# Edits to a minibinder against a Chitinophaga phage tail tube protein

Target, a phage tail tube protein from Chitinophaga (possibly one domain of it): MAGKARIGLKKIEFGDVAGDGGMGTALTEFGATVSDTAVLSNDSPNVTDFNIEEQTAPFFTATVDGKLSIKWSSYNVEPAALVRVKGGTVTVDASGNNTWNKPADTPNIEVSCKVTMKDGTIIQIPRGNITAVFQWNLQKNKLAQVDLTLYALLPTKDNTPEISITTPS

Starting binder, 84 residues: SEDEVESLEVGQSPLERRKGIVRVKGKIKNITFEAIVKKNKLIFEKILNEKGEKAKFSKKQKEIILRKARKILEVLGYPNVKVV

This is the structural model for those sequences.
């Protein structure tokens, strides 16, 4: 198989990690993904050399893998959607108005994530820590948005990779 | 009717999310309640009248509460919840 350029995001879905710690199956979109904001990236490995005076080459080298993340933004600021990524509660008053209530303590939210590309490429992250940051724009012709970050973690299910990428034939 | 629900609060901690549990609290006609969603069932743990005494909801009242929470539950990933 020759290397091919991968074009375009189709959707990002996430949801609960499976009960056995593997890839969850009840995954849904957050929705309203801001165009051209989705990025899958991997930081460079951290390399540490331990040197001695007797030689120029390192005596010993340690290497630690960099972080793997998926970042994207969304115009979806609905109260219930915020619970998915920031925790807390939604209050519905008698008139039907919805209020998102920030939790007292920032929760650690773990999800499974599936990214589908327009060419059919599937990226799966069975366990990731998802966080969200508000970007409330007060300028003309700007929309409020939420910036989402998912950091991949090693799954708790044995022999399950941190990330899997499946490409169409 | 859904306008009988004076307040409704839906939330889920990380631990509850892992267990597939959603918490639902609220008030209808001065009766307070605490409930959970578990295994696609809305289960009432506490129903108290104005005096703090144990009370009960009819199936119709339970359906009204569920209908008010339906969209939030769907967004959280629980679209098939039923009253028992």
């Amino acid at each position: 198989m020759a290397g091919k350029a991968r074009i375009g995001l189709k959707k990002i879905e996430f949801g609960d990690v499976a009960g056995d710690g593997g890839m969850g199956t009840a995954l849904t979109e957050f929705g309203a993904t801001v165009s051209d904001t989705a990025v899958l990236s991997n930081d460079s490995p951290n390399v540490t050399d331990f040197n001695i005076e007797e030689q120029t080459a390192p005596f010993f080298t340690a290497t630690v893998d960099g972080k793997l993340s998926i970042k994207w933004s969304s115009y979806n600021v609905e109260p219930a959607a915020l619970v998915r990524v920031k925790g807390g509660t939604v209050t519905v008053d008698a008139s039907g108005n919805n209020t998102w209530n920030k939790p007292a303590d920032t929760p650690n939210i773990e999800v499974s994530c599936k990214v589908t590309m327009k060419d059919g490429t599937i990226i799966q992250i069975p366990r990731g820590n998802i966080t969200a940051v508000f970007q409330w724009n007060l300028q003309k012709n700007k929309l409020a948005q939420v910036d989402l970050t998912l950091y991949a973690l090693l799954p708790t299910k044995d022999n399950t990779p941190e990330i899997s990428i499946t490409t169409p034939s | 009717s859904e306008d009988e629900v004076e307040s409704l609060e839906v939330g889920q901690s990380p631990l509850e999310r892992r267990k597939g549990i959603v918490r639902v609290k609220g008030k209808i006609k001065n009766i307070t309640f605490e409930a959970i969603v578990k295994k696609n069932k809305l289960i009432f743990e506490k129903i108290l009248n104005e005096k703090g005494e144990k009370a009960k909801f009819s199936k119709k009242q339970k359906e009204i509460i569920l209908r008010k929470a339906r969209k939030i539950l769907e967004v959280l990933g629980y679209p098939n919840v039923k009253v028992v």

The target site comprises a strand running from T89 to D93, the adjoining A94, a helical patch of A80, A81, V83 and R84, and nearby loop residues such as D16, N76 and E78. The binder's first strand pairs with the target strand through backbone hydrogen bonds. Its first helix brings R17 to target D16, V83 and R84, while its second lays I72, V75 and L76 across the helical patch and target V90.

Nothing here has been assayed, and all structures and effects on binding are model predictions. Each mutant is made from and compared with the reference, the best design up to that point.

## G11Q + V75E + L76I

Predicted binding for G11Q + V75E + L76I shows a large loss relative to the reference. Binder V75 and L76 originally cover target A80, A81, V83 and R84, while G11 grazes G88 and T89. The mutant cannot be placed reliably. A carboxylate beside two alanines may be costly, but the other edits could also be responsible.

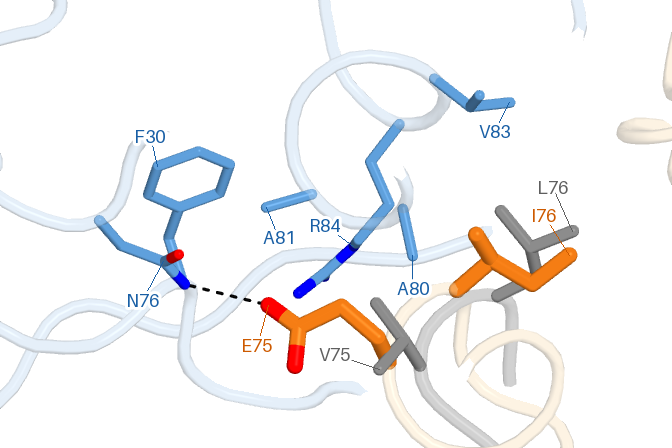
V75E and L76I near target A80, A81, V83 and R84, with old side chains gray, new ones orange and target residues blue. The close-ups each come from a single predicted structure, whose polar contacts are dashed; the text follows the consensus of the predictions, so the two can differ.

## S7R + R18K + V75E

S7R + R18K + V75E is compared with the reference, and its predicted binding is worse. Binder S7 only brushes target V92, and R18 has no stable partner. The mutant's binding mode is uncertain. V75E recurs, which strengthens the suspicion that a negative charge suits the alanine patch poorly, although it is not isolated.

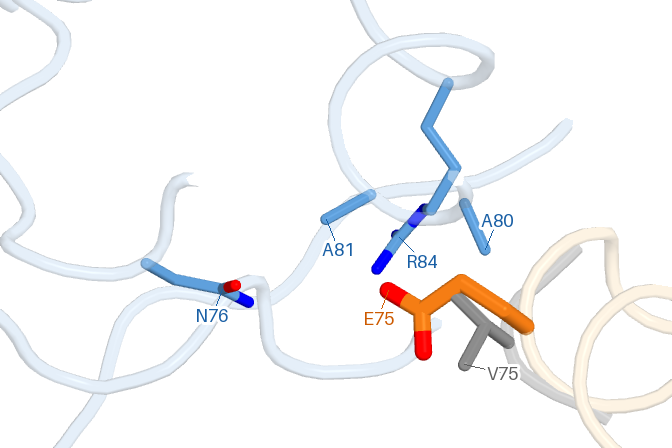
V75E near target N76, A80, A81 and R84.

## E9A + F57L + V75Q

If E9A + F57L + V75Q is applied, binding is expected to fall steeply. Alanine cannot make the side-chain hydrogen bond that binder E9 offers target T89, and glutamine puts a polar group where V75 meets target A80 and A81. Binder F57 lies outside the interface. With no dependable model of the complex, the cause stays open.

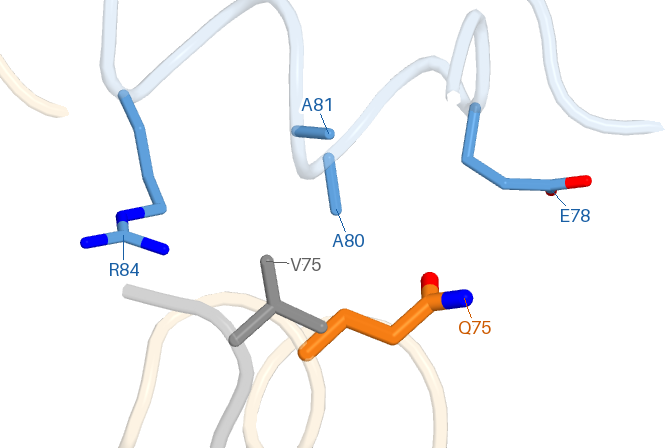
V75Q near target E78, A80, A81 and R84.

## E9D + V10E + I72M

For E9D + V10E + I72M, the computed result is a large loss. Binder V10 pairs its backbone with target V90, and I72 rests against A80 and V90. No convincing arrangement emerges for the mutant. Glutamate favors strands less than valine does and brings charge near a nonpolar residue, while aspartate shortens the reach toward target T89.

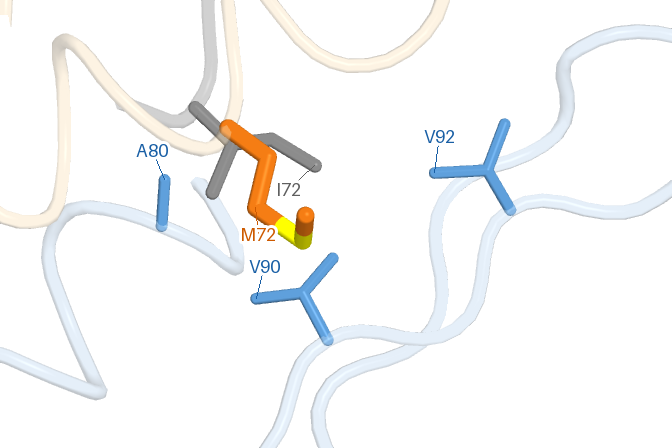
I72M, overlaid on the reference's pose, near target A80, V90 and V92.

## V10A + K68R + I72Y

Set against the reference, V10A + K68R + I72Y is predicted to bind far worse. Binder K68 only skims the target around D93 and A94, whereas V10 and I72 both engage V90. The mutant's placement is unresolved. Alanine may weaken the pairing strand, and tyrosine may be too large for the space between target A80 and V90.

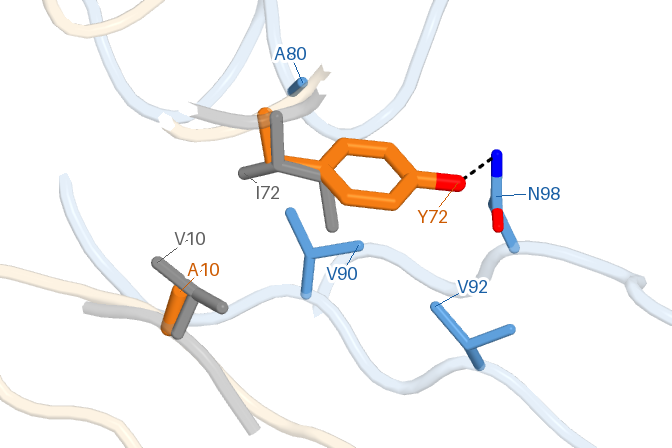
I72Y and V10A near target A80, V90, V92 and N98.

## R18V + K68H + L76E

With R18V + K68H + L76E, predicted binding drops sharply. Of these binder positions, only L76 has a firm contact, with target V83. The model settles on no clear complex. Replacing that nonpolar contact with a charge is the likeliest cause, though the accompanying edits cannot be excluded.

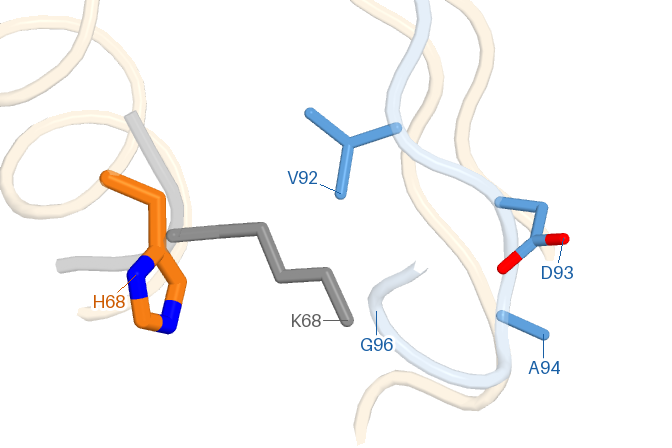
K68H, overlaid on the reference's pose, near target V92, D93, A94 and G96.

## S7L

Modelled binding for S7L shows a gain over the reference. Serine hardly reaches target V92, but leucine lies against it and takes over the backbone pairing from binder L8, which now hydrogen-bonds to target T91. Binder E6 settles against target D93 and A94, and E9 loses its hydrogen bond to T89. The strand appears to shift, probably helped by the nonpolar match of leucine with valine. This mutant becomes the reference.

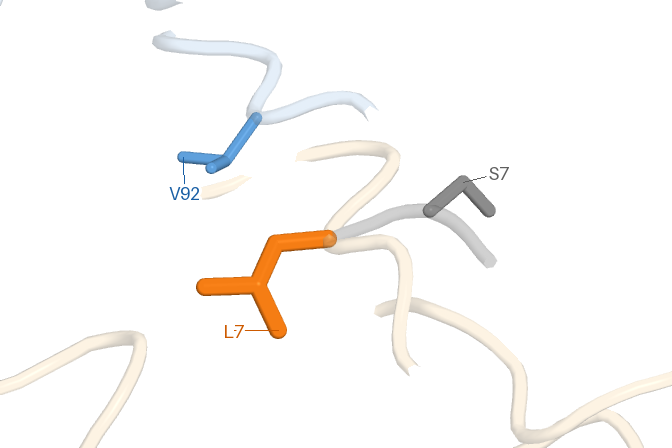
S7L beside target V92.

## E2G + E6R + L7F

E2G + E6R + L7F is judged far worse than the reference in predicted binding. Binder E2 is peripheral, but E6 lies against target D93 and A94, and L7 against V92. The mutant has no trustworthy placement. Phenylalanine may fit less well than leucine, and any attraction between arginine and target D93 does not rescue the combination.

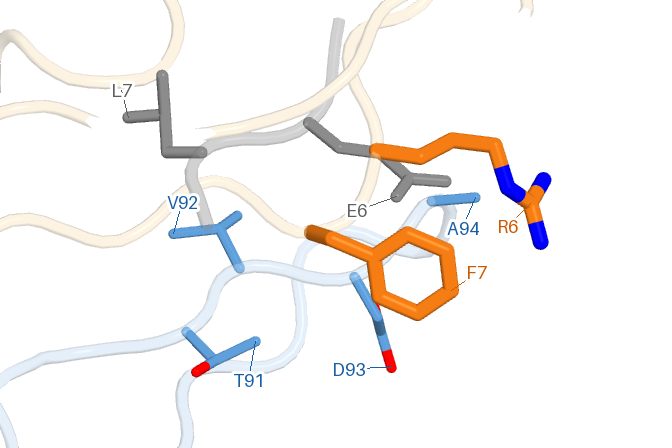
E6R and L7F near target T91, V92, D93 and A94.

## E6K + R17E + I72K

If E6K + R17E + I72K is applied, computed binding goes down heavily. Binder R17 donates hydrogen bonds to the backbone of target V83 and R84, which glutamate cannot do. Lysine brings charge into the nonpolar contact of I72 with target A80 and V90, and also reverses the charge at binder position 6. The complex is poorly defined, so these liabilities cannot be separated.

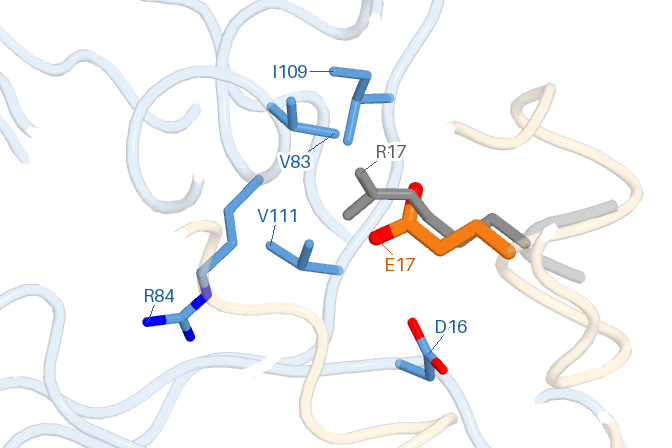
R17E, overlaid on the reference's pose, near target D16, V83, R84 and I109.

## E9A + Q12R + S13T

For E9A + Q12R + S13T, the predicted result is a gain. Binder Q12 only grazes target G88, whereas R12 forms a salt bridge with target D16. Binder R17 also bridges to D16, giving up contacts with V83 and R84. A9 keeps the contact with target T89, and T13 has no regular partner. Charge pairing plausibly explains the gain, though no edit is isolated. All three are carried forward.

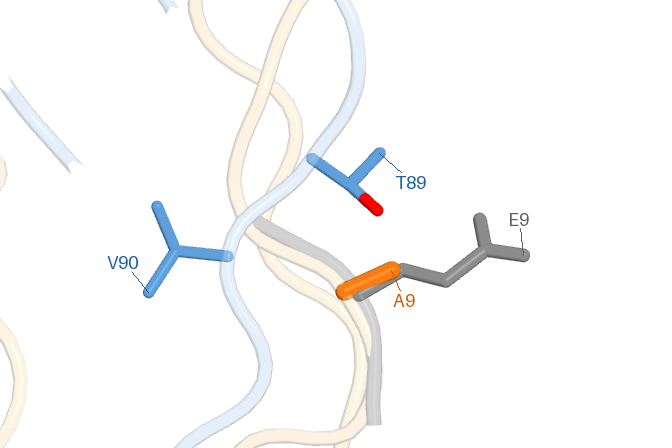
E9A beside target T89 and V90.

## L8I + V10E + Y78F

Compared with the reference, L8I + V10E + Y78F is predicted to bind much worse. Binder L8 and V10 make backbone hydrogen bonds to target T91 and V90, while Y78 now just brushes D16. The mutant cannot be positioned with confidence. V10E again accompanies a large loss, suggesting that this strand position tolerates charge poorly.

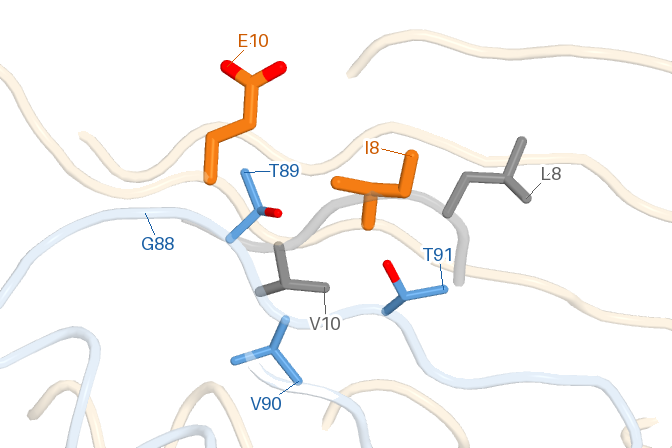
V10E and L8I along target G88, T89, V90 and T91.

## D3K + F57L + I72V

With D3K + F57L + I72V, binding is expected to rise. Binder V72 keeps isoleucine's contacts with target A80 and V90, K3 stays marginal near A94, and L57 remains outside the interface. The contacts do not explain the gain, although it is consistent with position 72 preferring a compact nonpolar residue. This mutant becomes the reference.

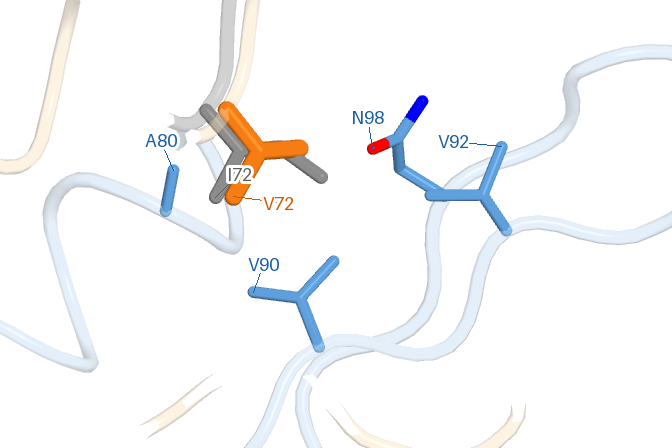
I72V near target A80, V90, V92 and N98.

## V22L + K59R + V75Q

Predicted binding for V22L + K59R + V75Q shows a loss. Binder positions 22 and 59 have no lasting target contact before or after. Q75 retains target A80 but loses A81, and binder L76 gains contact with A80 as V72 loses it. This rearrangement may contribute, as may indirect effects of the other edits.

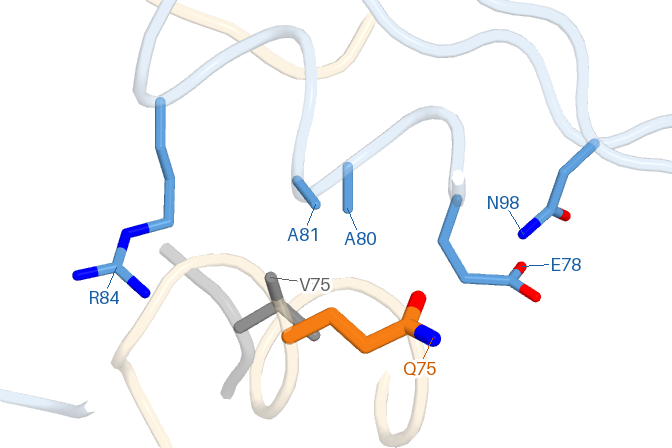
V75Q near target E78, A80, A81 and R84.

## L8F

L8F is judged about equivalent to the reference in modelled binding. Leucine and phenylalanine make the same backbone hydrogen bond to target T91, which presumably leaves the ring little to add. The reference keeps L8.

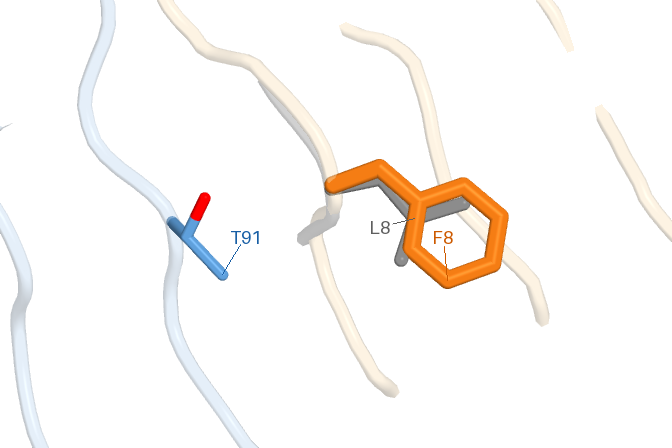
L8F beside target T91.

## E45K + K59R + V75Q

If E45K + K59R + V75Q is applied, predicted binding stays roughly flat. Q75 exchanges target A81 for E78, and binder L76 gains A80. Binder R17 trades its D16 salt bridge for the backbone of target V83, while Y78 hydrogen-bonds to D16. Positions 45 and 59 stay out of contact. Since the mutant carrying V22L instead of E45K fares worse, residues outside the interface appear to matter. The reference is unchanged.

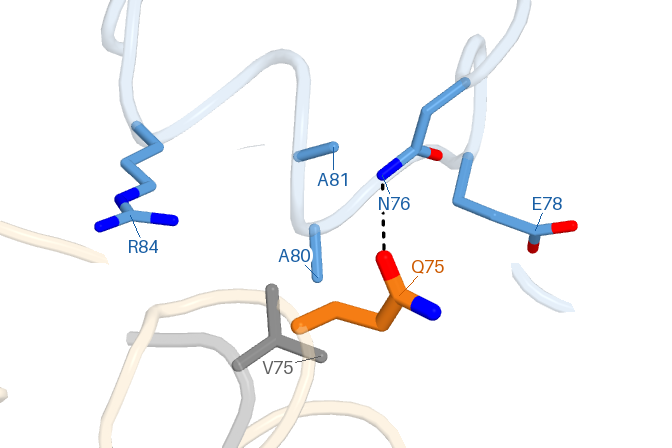
V75Q near target N76, E78, A80, A81 and R84.

## L8S + A9L + V75S

For L8S + A9L + V75S, the computed result is a large loss. S8 still hydrogen-bonds to target T91, but L9 takes over pairing with V90 from binder V10. S75 exchanges contact with target A80 and A81 for backbone hydrogen bonds involving T28 and R84. Binder Y78 gains a bond to target D16, while R17 loses its salt bridge and L76 leaves V83. The new polar contacts apparently cannot offset the altered pairing and lost nonpolar contact.

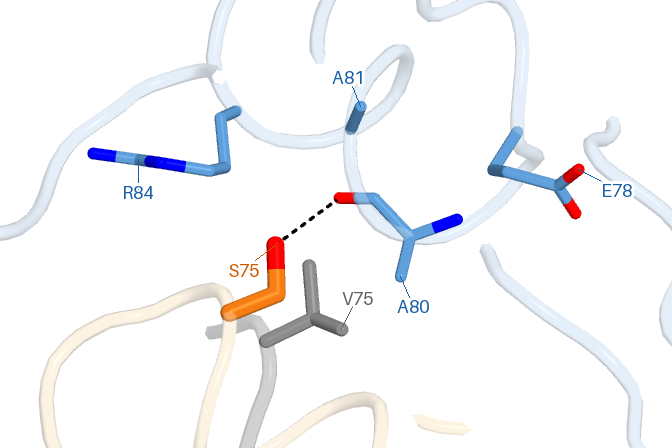
V75S near target E78, A80, A81 and R84.

## K27I + V75Q + Y78F

Set against the reference, K27I + V75Q + Y78F is predicted to bind better. Q75 gives up target A81 but hydrogen-bonds to N76 and lies against E78 and A80. Binder L76 gains target A80 and R84, and R17 swaps its D16 salt bridge for the V83 backbone. F78 remains marginal at D16, and I27 is outside the interface. The bond to N76 may help, but V75Q gives mixed results elsewhere, so credit belongs to the combination. All three edits are kept.

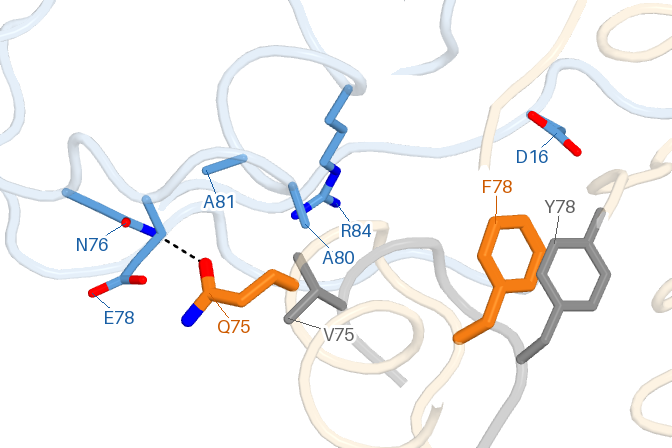
V75Q and Y78F near target D16, N76, E78, A80 and R84.

## Final design

The best design overall is this last mutant: SEKEVELLAVGRTPLERRKGIVRVKGIIKNITFEAIVKKNKLIFEKILNEKGEKAKLSKKQKEIILRKARKVLEQLGFPNVKVV

It carries D3K + S7L + E9A + Q12R + S13T + K27I + F57L + I72V + V75Q + Y78F and is predicted to bind far better than the start, with a confidently modelled interface. In that model, binder K68 also hydrogen-bonds to the backbone of target D93 and A94, K71 forms a salt bridge with target E78, and P79 rests on target T28.

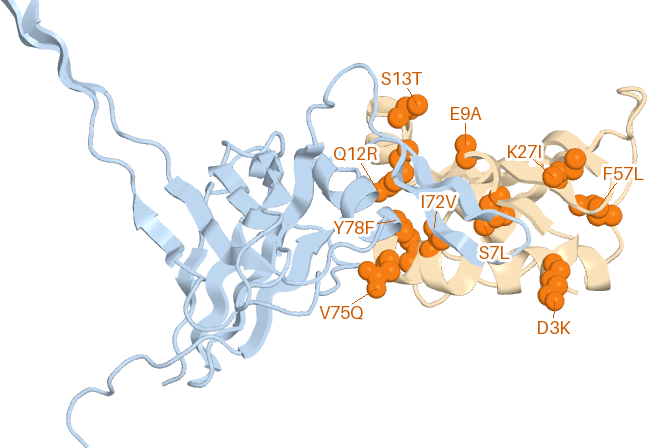
The final complex, with the target pale blue, the binder pale orange and side chains that differ from the start as orange spheres.

## What the target wants from a binder

The predictions favor a binder strand paired along target V90 to V92. Leucine at binder position 7, against V92, is the only edit shown to help on its own. Position 8 accepts leucine or phenylalanine, alanine suffices at 9, and valine is best retained at 10.

On the binder's second helix, they favor a compact nonpolar residue at 72 for target A80 and V90, and leucine at 76 for A80, V83 and R84. Position 75 can hold valine or, in a suitable background, glutamine reaching target N76. Around this core, they favor binder R12 and K71 opposite target D16 and E78, and R17 donating to the backbone of V83 and R84.

Edits to avoid include glutamate at binder positions 10, 17, 75 and 76, long or bulky residues at 72, positive charge at 6, and serine at 8 and 75. Each occurs only alongside other edits in mutants predicted to bind worse, so these cautions are inferences.